A nanobody against fatty acid-binding-like protein 3

How can a nanobody grip a surface rich in methionines and aromatic rings while accommodating the charged groups among them? That was the problem posed by this site on fatty acid-binding-like protein 3 from Trichinellida. All structures and outcomes here were computed rather than measured, so every statement about binding is a prediction.

The target sequence was: MERFLGKYHGVGTENMDEYFKARGMVWPLRKMILSMMDPKNAKREFSEMGDGNFIYKDIGSTRTPVNWSFRLGETFTSTSYDGKQHKILFEFDPSGLKLLEKHEIVDEPESQQIYEHYLDNGQLIWVLKIKDTSAKWFYVREQ

The starting nanobody was: DVQLQASGGGSVQAGGSLRLSCVASQNISGALVLGWYRQVPGSQRERVALIVDPLTAYAGSVEGRFTISRDNAKNSIYLQMNNLKPEDSAVYYCRAWLRGSYWGQGTQVTVSS

Backbone model:
Amino acid sequence: MERFLGKYHGVGTENMDEYFKARGMVWPLRKMILSMMDPKNAKREFSEMGDGNFIYKDIGSTRTPVNWSFRLGETFTSTSYDGKQHKILFEFDPSGLKLLEKHEIVDEPESQQIYEHYLDNGQLIWVLKIKDTSAKWFYVREQ
Amino acid sequence: DVQLQASGGGSVQAGGSLRLSCVASQNISGALVLGWYRQVPGSQRERVALIVDPLTAYAGSVEGRFTISRDNAKNSIYLQMNNLKPEDSAVYYCRAWLRGSYWGQGTQVTVSS
């Protein structure tokens, strides 16, 4: 977790048009959404409370701002990005390089969603997936 | 067809707050995009805020001051407007994209200096 700790702001995205297309959006709607998006308004934070407890905050990139307290490997229930109750789990992938954020919507079996966080060239990368499509948000650490 | 009923407009002094509400006649939990727009007489409607789950987008002029949200249980879309300025005065319209695009009738917001 130590290498992920910090405050971040968005600087760009990749493949968001294909992500929206995979969600069934027609070109005029995708163009409108993309023209209005400004990744620089997105802010993220990973911080430590001590004794293996961490805080994750996301503001400005998603419909519902989140402020979660978590422990690695332990599932918790909270309000998620879509405003619904999710069972959420943070854990590292087998390589130890990706922080996985696993979701299941409460009372919706087979609603599993996985977000990925990793570091590349000093940037924090957040991966959104739908079917065979993935999109990325790029964040830089604030001083 | 989906009916959208917008409310919560009114008059407020600069620096004040208002919360707009928009109630849909049908379930909006499956909507691709939800939004708020505004229009000053003689101008085109401008986009103010959008929800594209899990993402949101805001016009630069309202960023940090306005928050779009929804309550699926109440079939409602909200716009919390803080630190209002005279240039925020407009008719505000909610919009939903389901299989088609639907508009609310609008609610007037007037901000006095």
């Amino acid at each position: 977790m130590e290498r992920f700790l910090g405050k971040y702001h968005g600087v760009g995205t990749e493949n968001m048009d294909e992500y929206f297309k995979a969600r069934g959006m027609v070109w005029p709607l995708r163009k409108m959404i993309l023209s209005m998006m400004d990744p620089k308004n997105a802010k993220r934070e990973f911080s430590e409370m001590g004794d293996g407890n961490f805080i994750y905050k996301d503001i400005g990139s998603t419909r519902t701002p989140v402020n979660w307290s978590f422990r690695l490997g332990e599932t918790f229930t909270s309000t998620s990005y879509d405003g619904k109750q999710h069972k959420i789990l943070f854990e590292f992938d087998p390589s130890g390089l990706k922080l996985l954020e696993k979701h299941e919507i409460v009372d919706e079996p087979e609603s599993q969603q996985i977000y990925e966080h990793y570091l590349d060239n000093g940037q924090l990368i957040w991966v959104l997936k739908i079917k065979d499509t993935s999109a990325k948000w790029f964040y830089v650490r604030e001083q | 067809d989906v009916q959208l009923q917008a409310s919560g407009g009114g008059s407020v002094q600069a620096g004040g707050s208002l919360r707009l509400s928009c109630v849909a006649s049908q379930n909006i939990s499956g909507a691709l995009v939800l939004g708020w727009y505004r229009q000053v007489p003689g101008s085109q409607r401008e986009r103010v805020a959008l929800i594209v789950d899990p993402l949101t987008a805001y016009a630069g002029s309202v960023e940090g001051r306005f928050t779009i949200s929804r309550d699926n249980a109440k079939n409602s879309i909200y716009l919390q407007m803080n630190n209002l300025k005279p240039e925020d005065s407009a008719v505000y319209y909610c919009r939903a994209w389901l299989r088609g695009s639907y508009w609310g009738q609008g609610t007037q917001v007037t901000v006095s200096s």

Numbering runs sequentially along each chain, not by an antibody scheme. In the starting model, the binder's CDR2 reached from the target's helical F20, I33 and M36 to its S61–R63 loop and W137 on a strand. CDR1 and CDR3 lay against the target's L29. Each step was made on the best design so far and compared with it.

The first step was D53->L, at a CDR2 aspartate that had a backbone hydrogen bond to the target's R23 and rested against R63. It was computed to be unfavorable. No reliable pose emerged, but a negative charge plausibly suited those arginines better than a hydrocarbon.

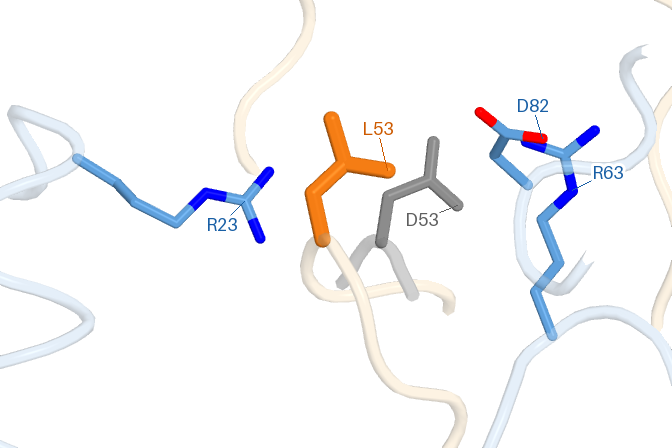
D53->L overlaid on the earlier pose near R23, R63 and D82, with the old side chain gray, the new one orange and target residues blue. Dashes in these pictures mark polar contacts in a single prediction; the discussion ignores those that don't recur across predictions.

Next came L55->I, where the leucine touched the target's F20 and W137. This was computed to be strongly unfavorable, and the binder could not be placed with confidence. Isoleucine branches closer to the backbone, which may have fitted poorly between those rings.

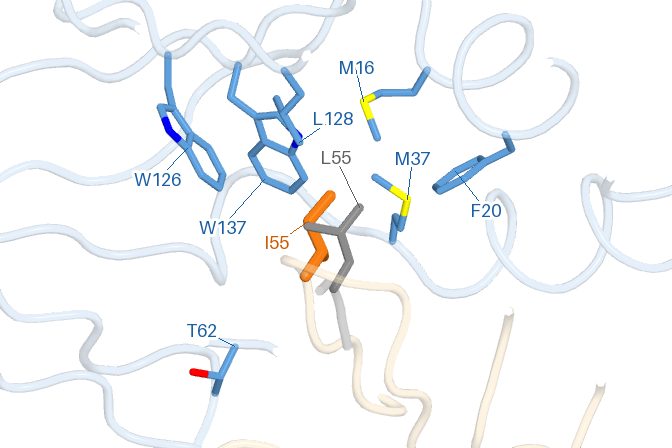
L55->I among the target's M16, F20, L128 and W137.

In CDR1, L32->F replaced a leucine lying against the target's L29. The substitution was computed to be unfavorable. The pose became uncertain, perhaps because a rigid ring was awkward against the helix.

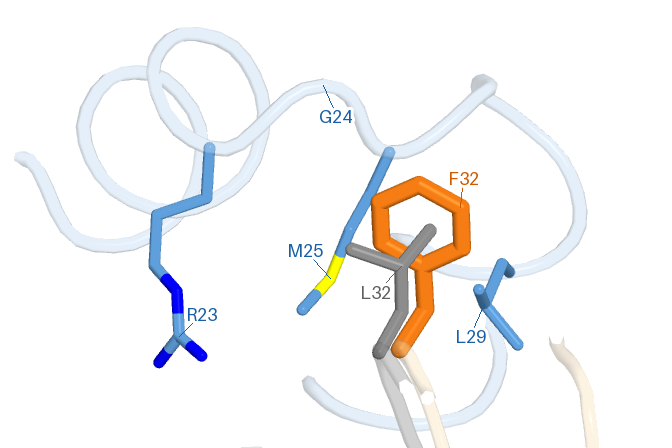
L32->F overlaid on the earlier pose near the target's M25 and L29.

P54->T altered a proline that touched the target's Y81 and shared a backbone hydrogen bond with R63. The result was computed to be about neutral, and the starting design stayed. Threonine made no lasting contact, but the pose shifted and the binder's E63 met the target's G60. That rearrangement may have offset the loss.

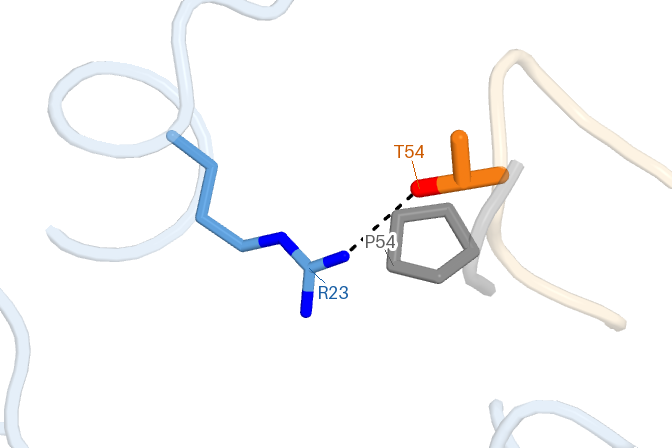
P54->T near the target's R23, with the old binder overlaid on the new pose.

V33->E changed a CDR1 valine nestled against the target's L29 and I33. It was computed to be unfavorable and left no dependable pose. Pressing a carboxylate against hydrocarbon would probably cost hydration with nothing in return.

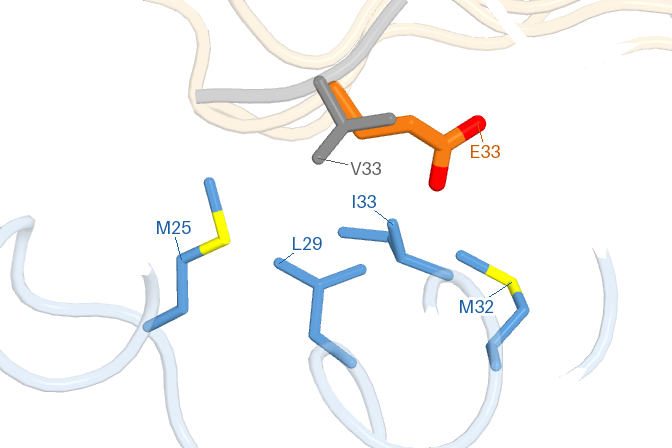
V33->E overlaid on the earlier pose beside the target's L29, M32 and I33.

The binder's L50 sat on the target's M32, I33 and M36. Here L50->Y was computed to be strongly unfavorable. With no trustworthy pose to inspect, crowding of the helix by the larger ring was only a possible explanation.

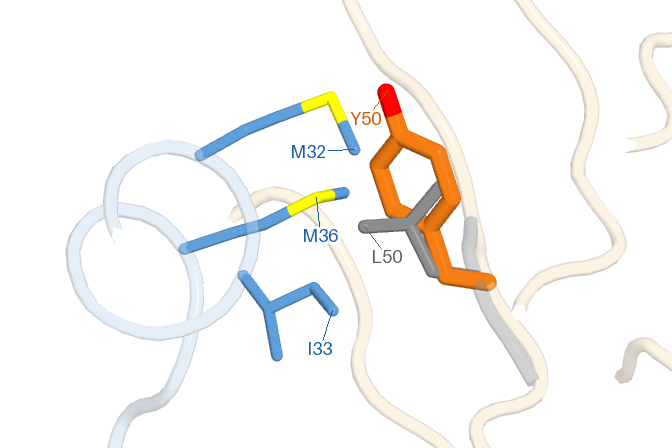
L50->Y overlaid on the earlier pose against the target's M32, I33 and M36.

Then came A57->L, at an alanine touching the target's M36 and M37. This was computed to be favorable and became the best design so far. Leucine kept both methionines and also reached I33, apparently filling hydrophobic space that a methyl group had left open.

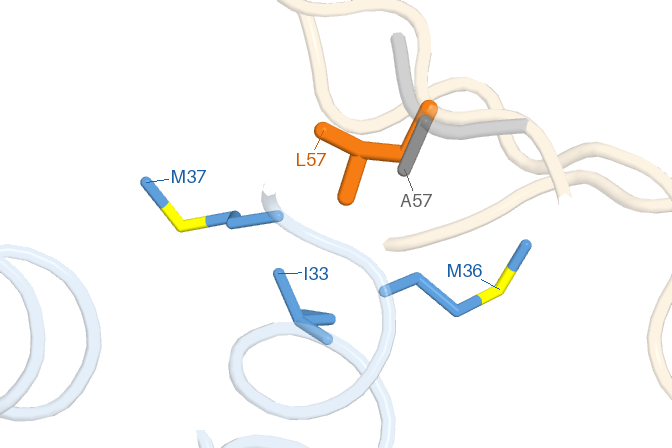
A57->L beside the target's I33, M36 and M37.

In that design, P54 rested on the target's Y81 and W126. P54->S was computed to be strongly unfavorable, with no convincing pose. Serine may have cost both packing and loop rigidity, although threonine had been tolerated in the starting design, and the contacts did not explain the difference.

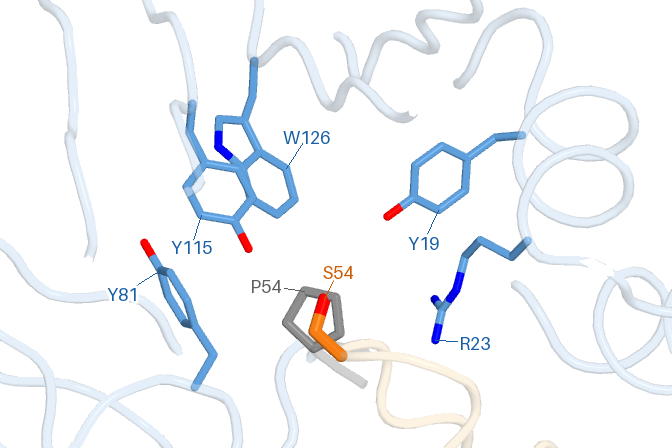
P54->S overlaid on the earlier pose near the target's Y81 and W126.

L57->V shortened the leucine that spanned the target's I33, M36 and M37. The change was computed to be unfavorable, so leucine stayed. Valine, like alanine, touched only the methionines, suggesting that reach toward I33 was what mattered.

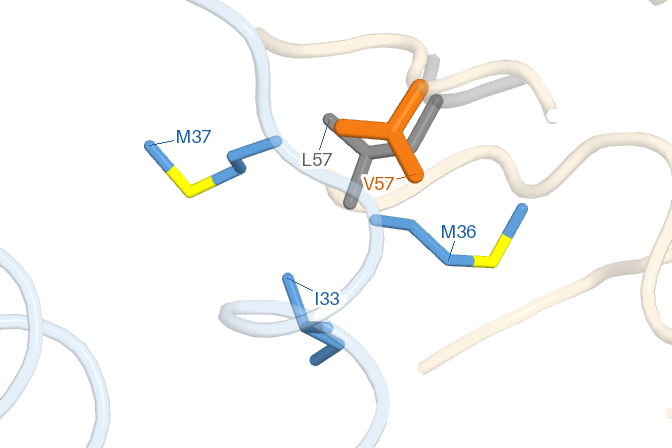
L57->V beside the target's I33, M36 and M37.

L98->D concerned a CDR3 residue with no persistent target contact. It was computed to be essentially neutral and was not kept. Aspartate made no lasting contact either, which probably explained why the charge mattered so little.

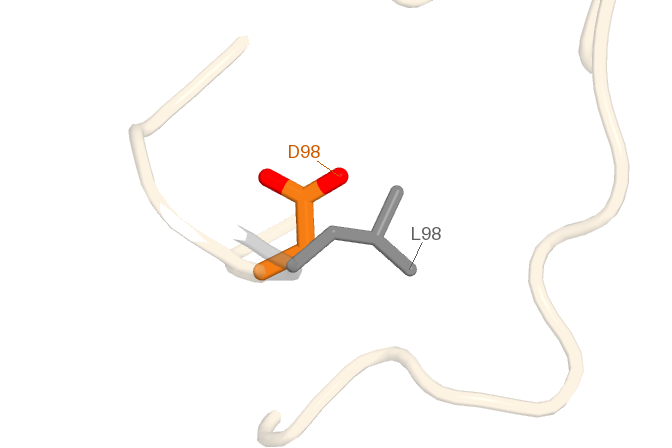
L98->D, with no target residue close enough to be drawn.

T56->A replaced a threonine that was hydrogen-bonded to the backbone of the target's T62. This was computed to be favorable and was carried forward alongside L57. Alanine lay against R63 and formed a backbone-to-backbone hydrogen bond with S61, while the binder's D53 lost touch with D82. The smaller side chain may have let the loops settle together, and separating those aspartates may also have helped.

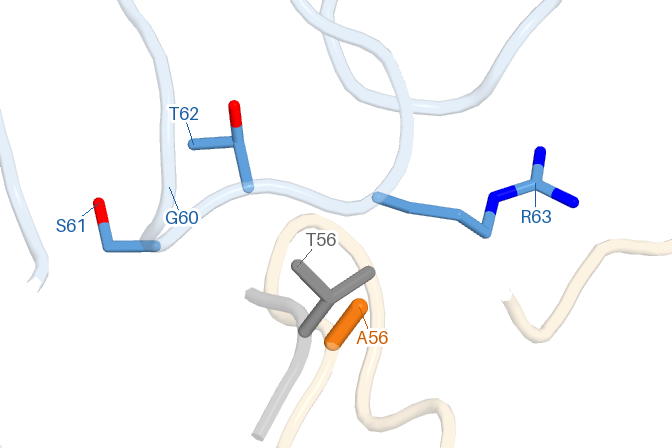
T56->A beside the target's S61, T62 and R63.

P54->E was tried next, the proline now touching the target's Y81 and making its backbone hydrogen bond with R63. The outcome was computed to be strongly unfavorable. Glutamate kept both contacts and added a hydrogen bond to Y115, and the binder's V52 reached M25. However, the binder's D53 moved its salt bridge from R63 to R23 and lost its backbone bond to R23, while L50 left M32. The cost of partly burying a charge and disturbing its neighbors may have outweighed the gains.

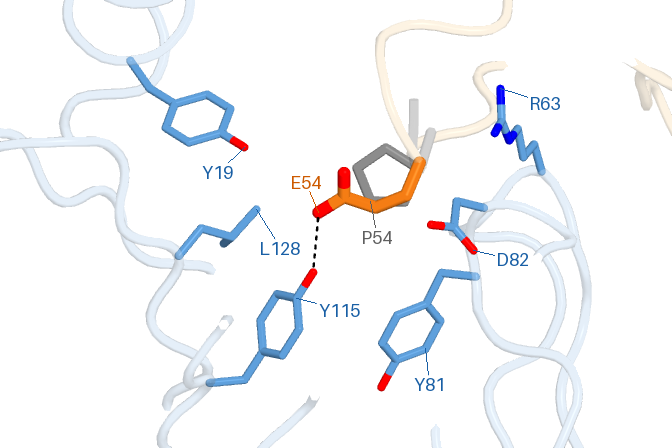
P54->E among the target's R63, Y81, D82 and Y115.

V33->T returned to the valine against the target's L29 and I33. It was computed to be strongly unfavorable, and no pose could be trusted. Threonine has nearly valine's shape, so this result, together with the glutamate, suggested that the spot rejected polarity.

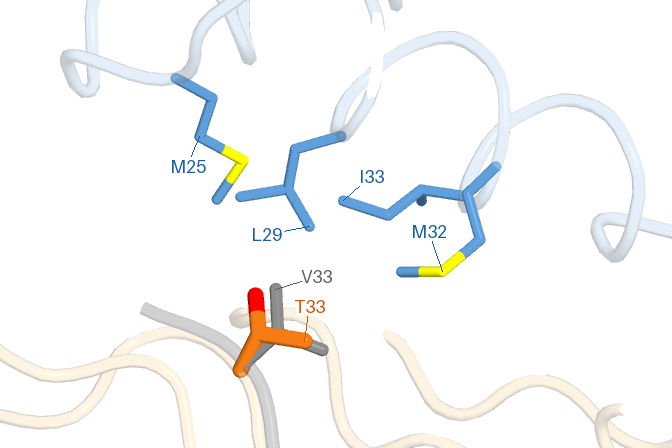
V33->T overlaid on the earlier pose beside the target's L29 and I33.

In CDR3, W97 covered the target's L29 and M32. W97->L was computed to be strongly unfavorable. Leucine held no stable contact, the binder's L32 lost M25 and L29, and its V33 lost I33. The broad indole apparently both covered the helix and helped hold CDR1 against it.

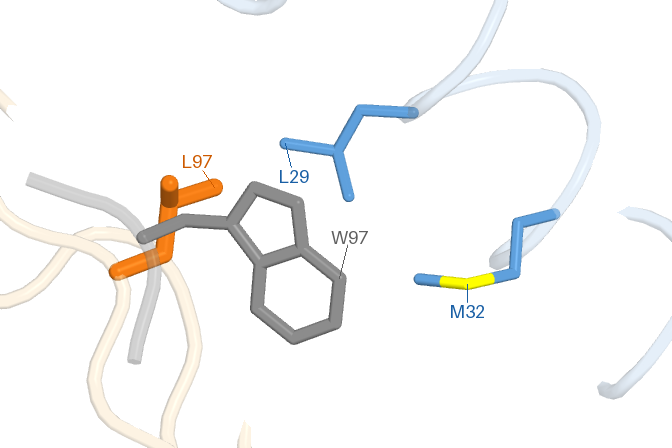
W97->L near the target's L29 and M32.

L55->F revisited the leucine touching the target's F20 and W137. The substitution was computed to be favorable and joined A56 and L57 in the best design so far. Phenylalanine kept both partners and added M16, M37, T62 and L128. The binder's V52 gained M25 and its P54 gained T62, although A56 lost its backbone bond to S61. The ring probably filled a pocket that leucine only partly occupied and isoleucine fitted badly.

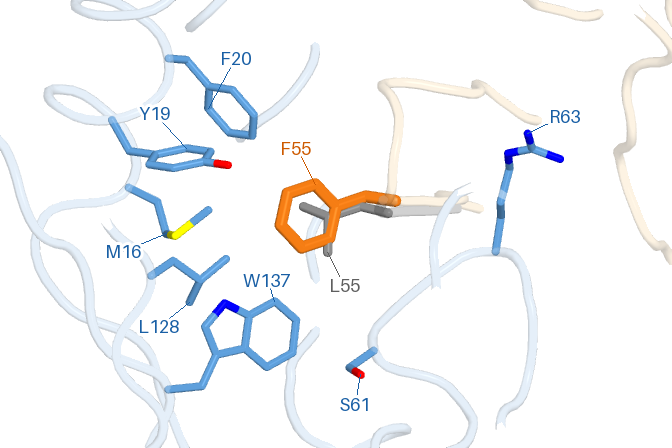
L55->F among the target's M16, F20, L128 and W137.

V52->I lengthened a CDR2 valine in contact with the target's F20, M25 and I33. It was computed to be unfavorable, and valine stayed. Isoleucine touched the same residues, but the binder's F55 lost M37, as though the extra carbon had nudged the ring aside.

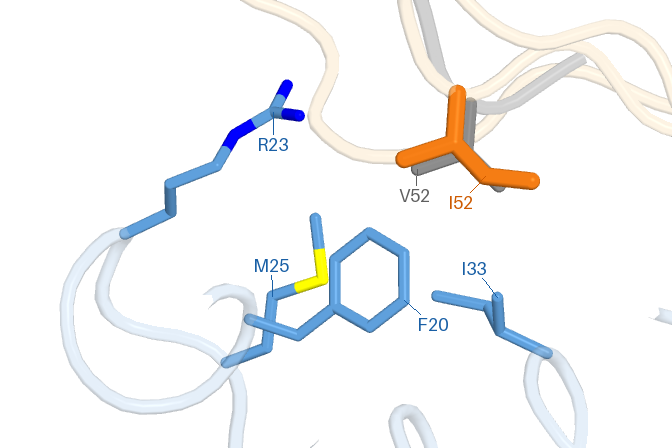
V52->I beside the target's F20, M25 and I33.

The best design overall carried L55->F/T56->A/A57->L. It was computed to be far more favorable than the start, although its predicted interface was only moderately confident.

Its sequence was: DVQLQASGGGSVQAGGSLRLSCVASQNISGALVLGWYRQVPGSQRERVALIVDPFALYAGSVEGRFTISRDNAKNSIYLQMNNLKPEDSAVYYCRAWLRGSYWGQGTQVTVSS

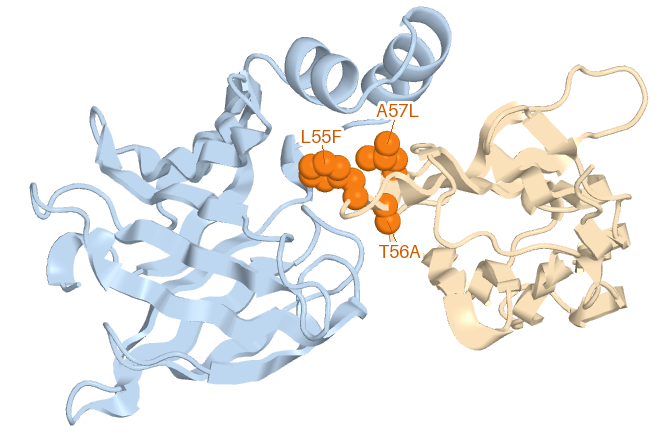
The final complex, with the target pale blue, the binder pale orange and the side chains that differ from the start as orange spheres.

What, then, did this target want from a binder? The predictions favored a closely fitted, largely hydrophobic CDR2: phenylalanine at 55 for the pocket around the target's F20 and W137, small alanine at 56 beside its R63, and leucine at 57 to reach its I33, M36 and M37. They favored keeping the binder's L50 and V52, its D53 near the target's arginines, and P54, which no replacement bettered. Over the target's L29 and its helical neighbors, they favored the binder's L32, nonpolar V33 and broad W97.

The predictions argued against polar groups at binder position 33, extra bulk at 32, 50 or 52, and serine or glutamate at 54. They also disfavored losing the aspartate at 53, isoleucine at 55, and smaller side chains at 57 or 97. Added size was favored only where there appeared to be hydrophobic room to fill.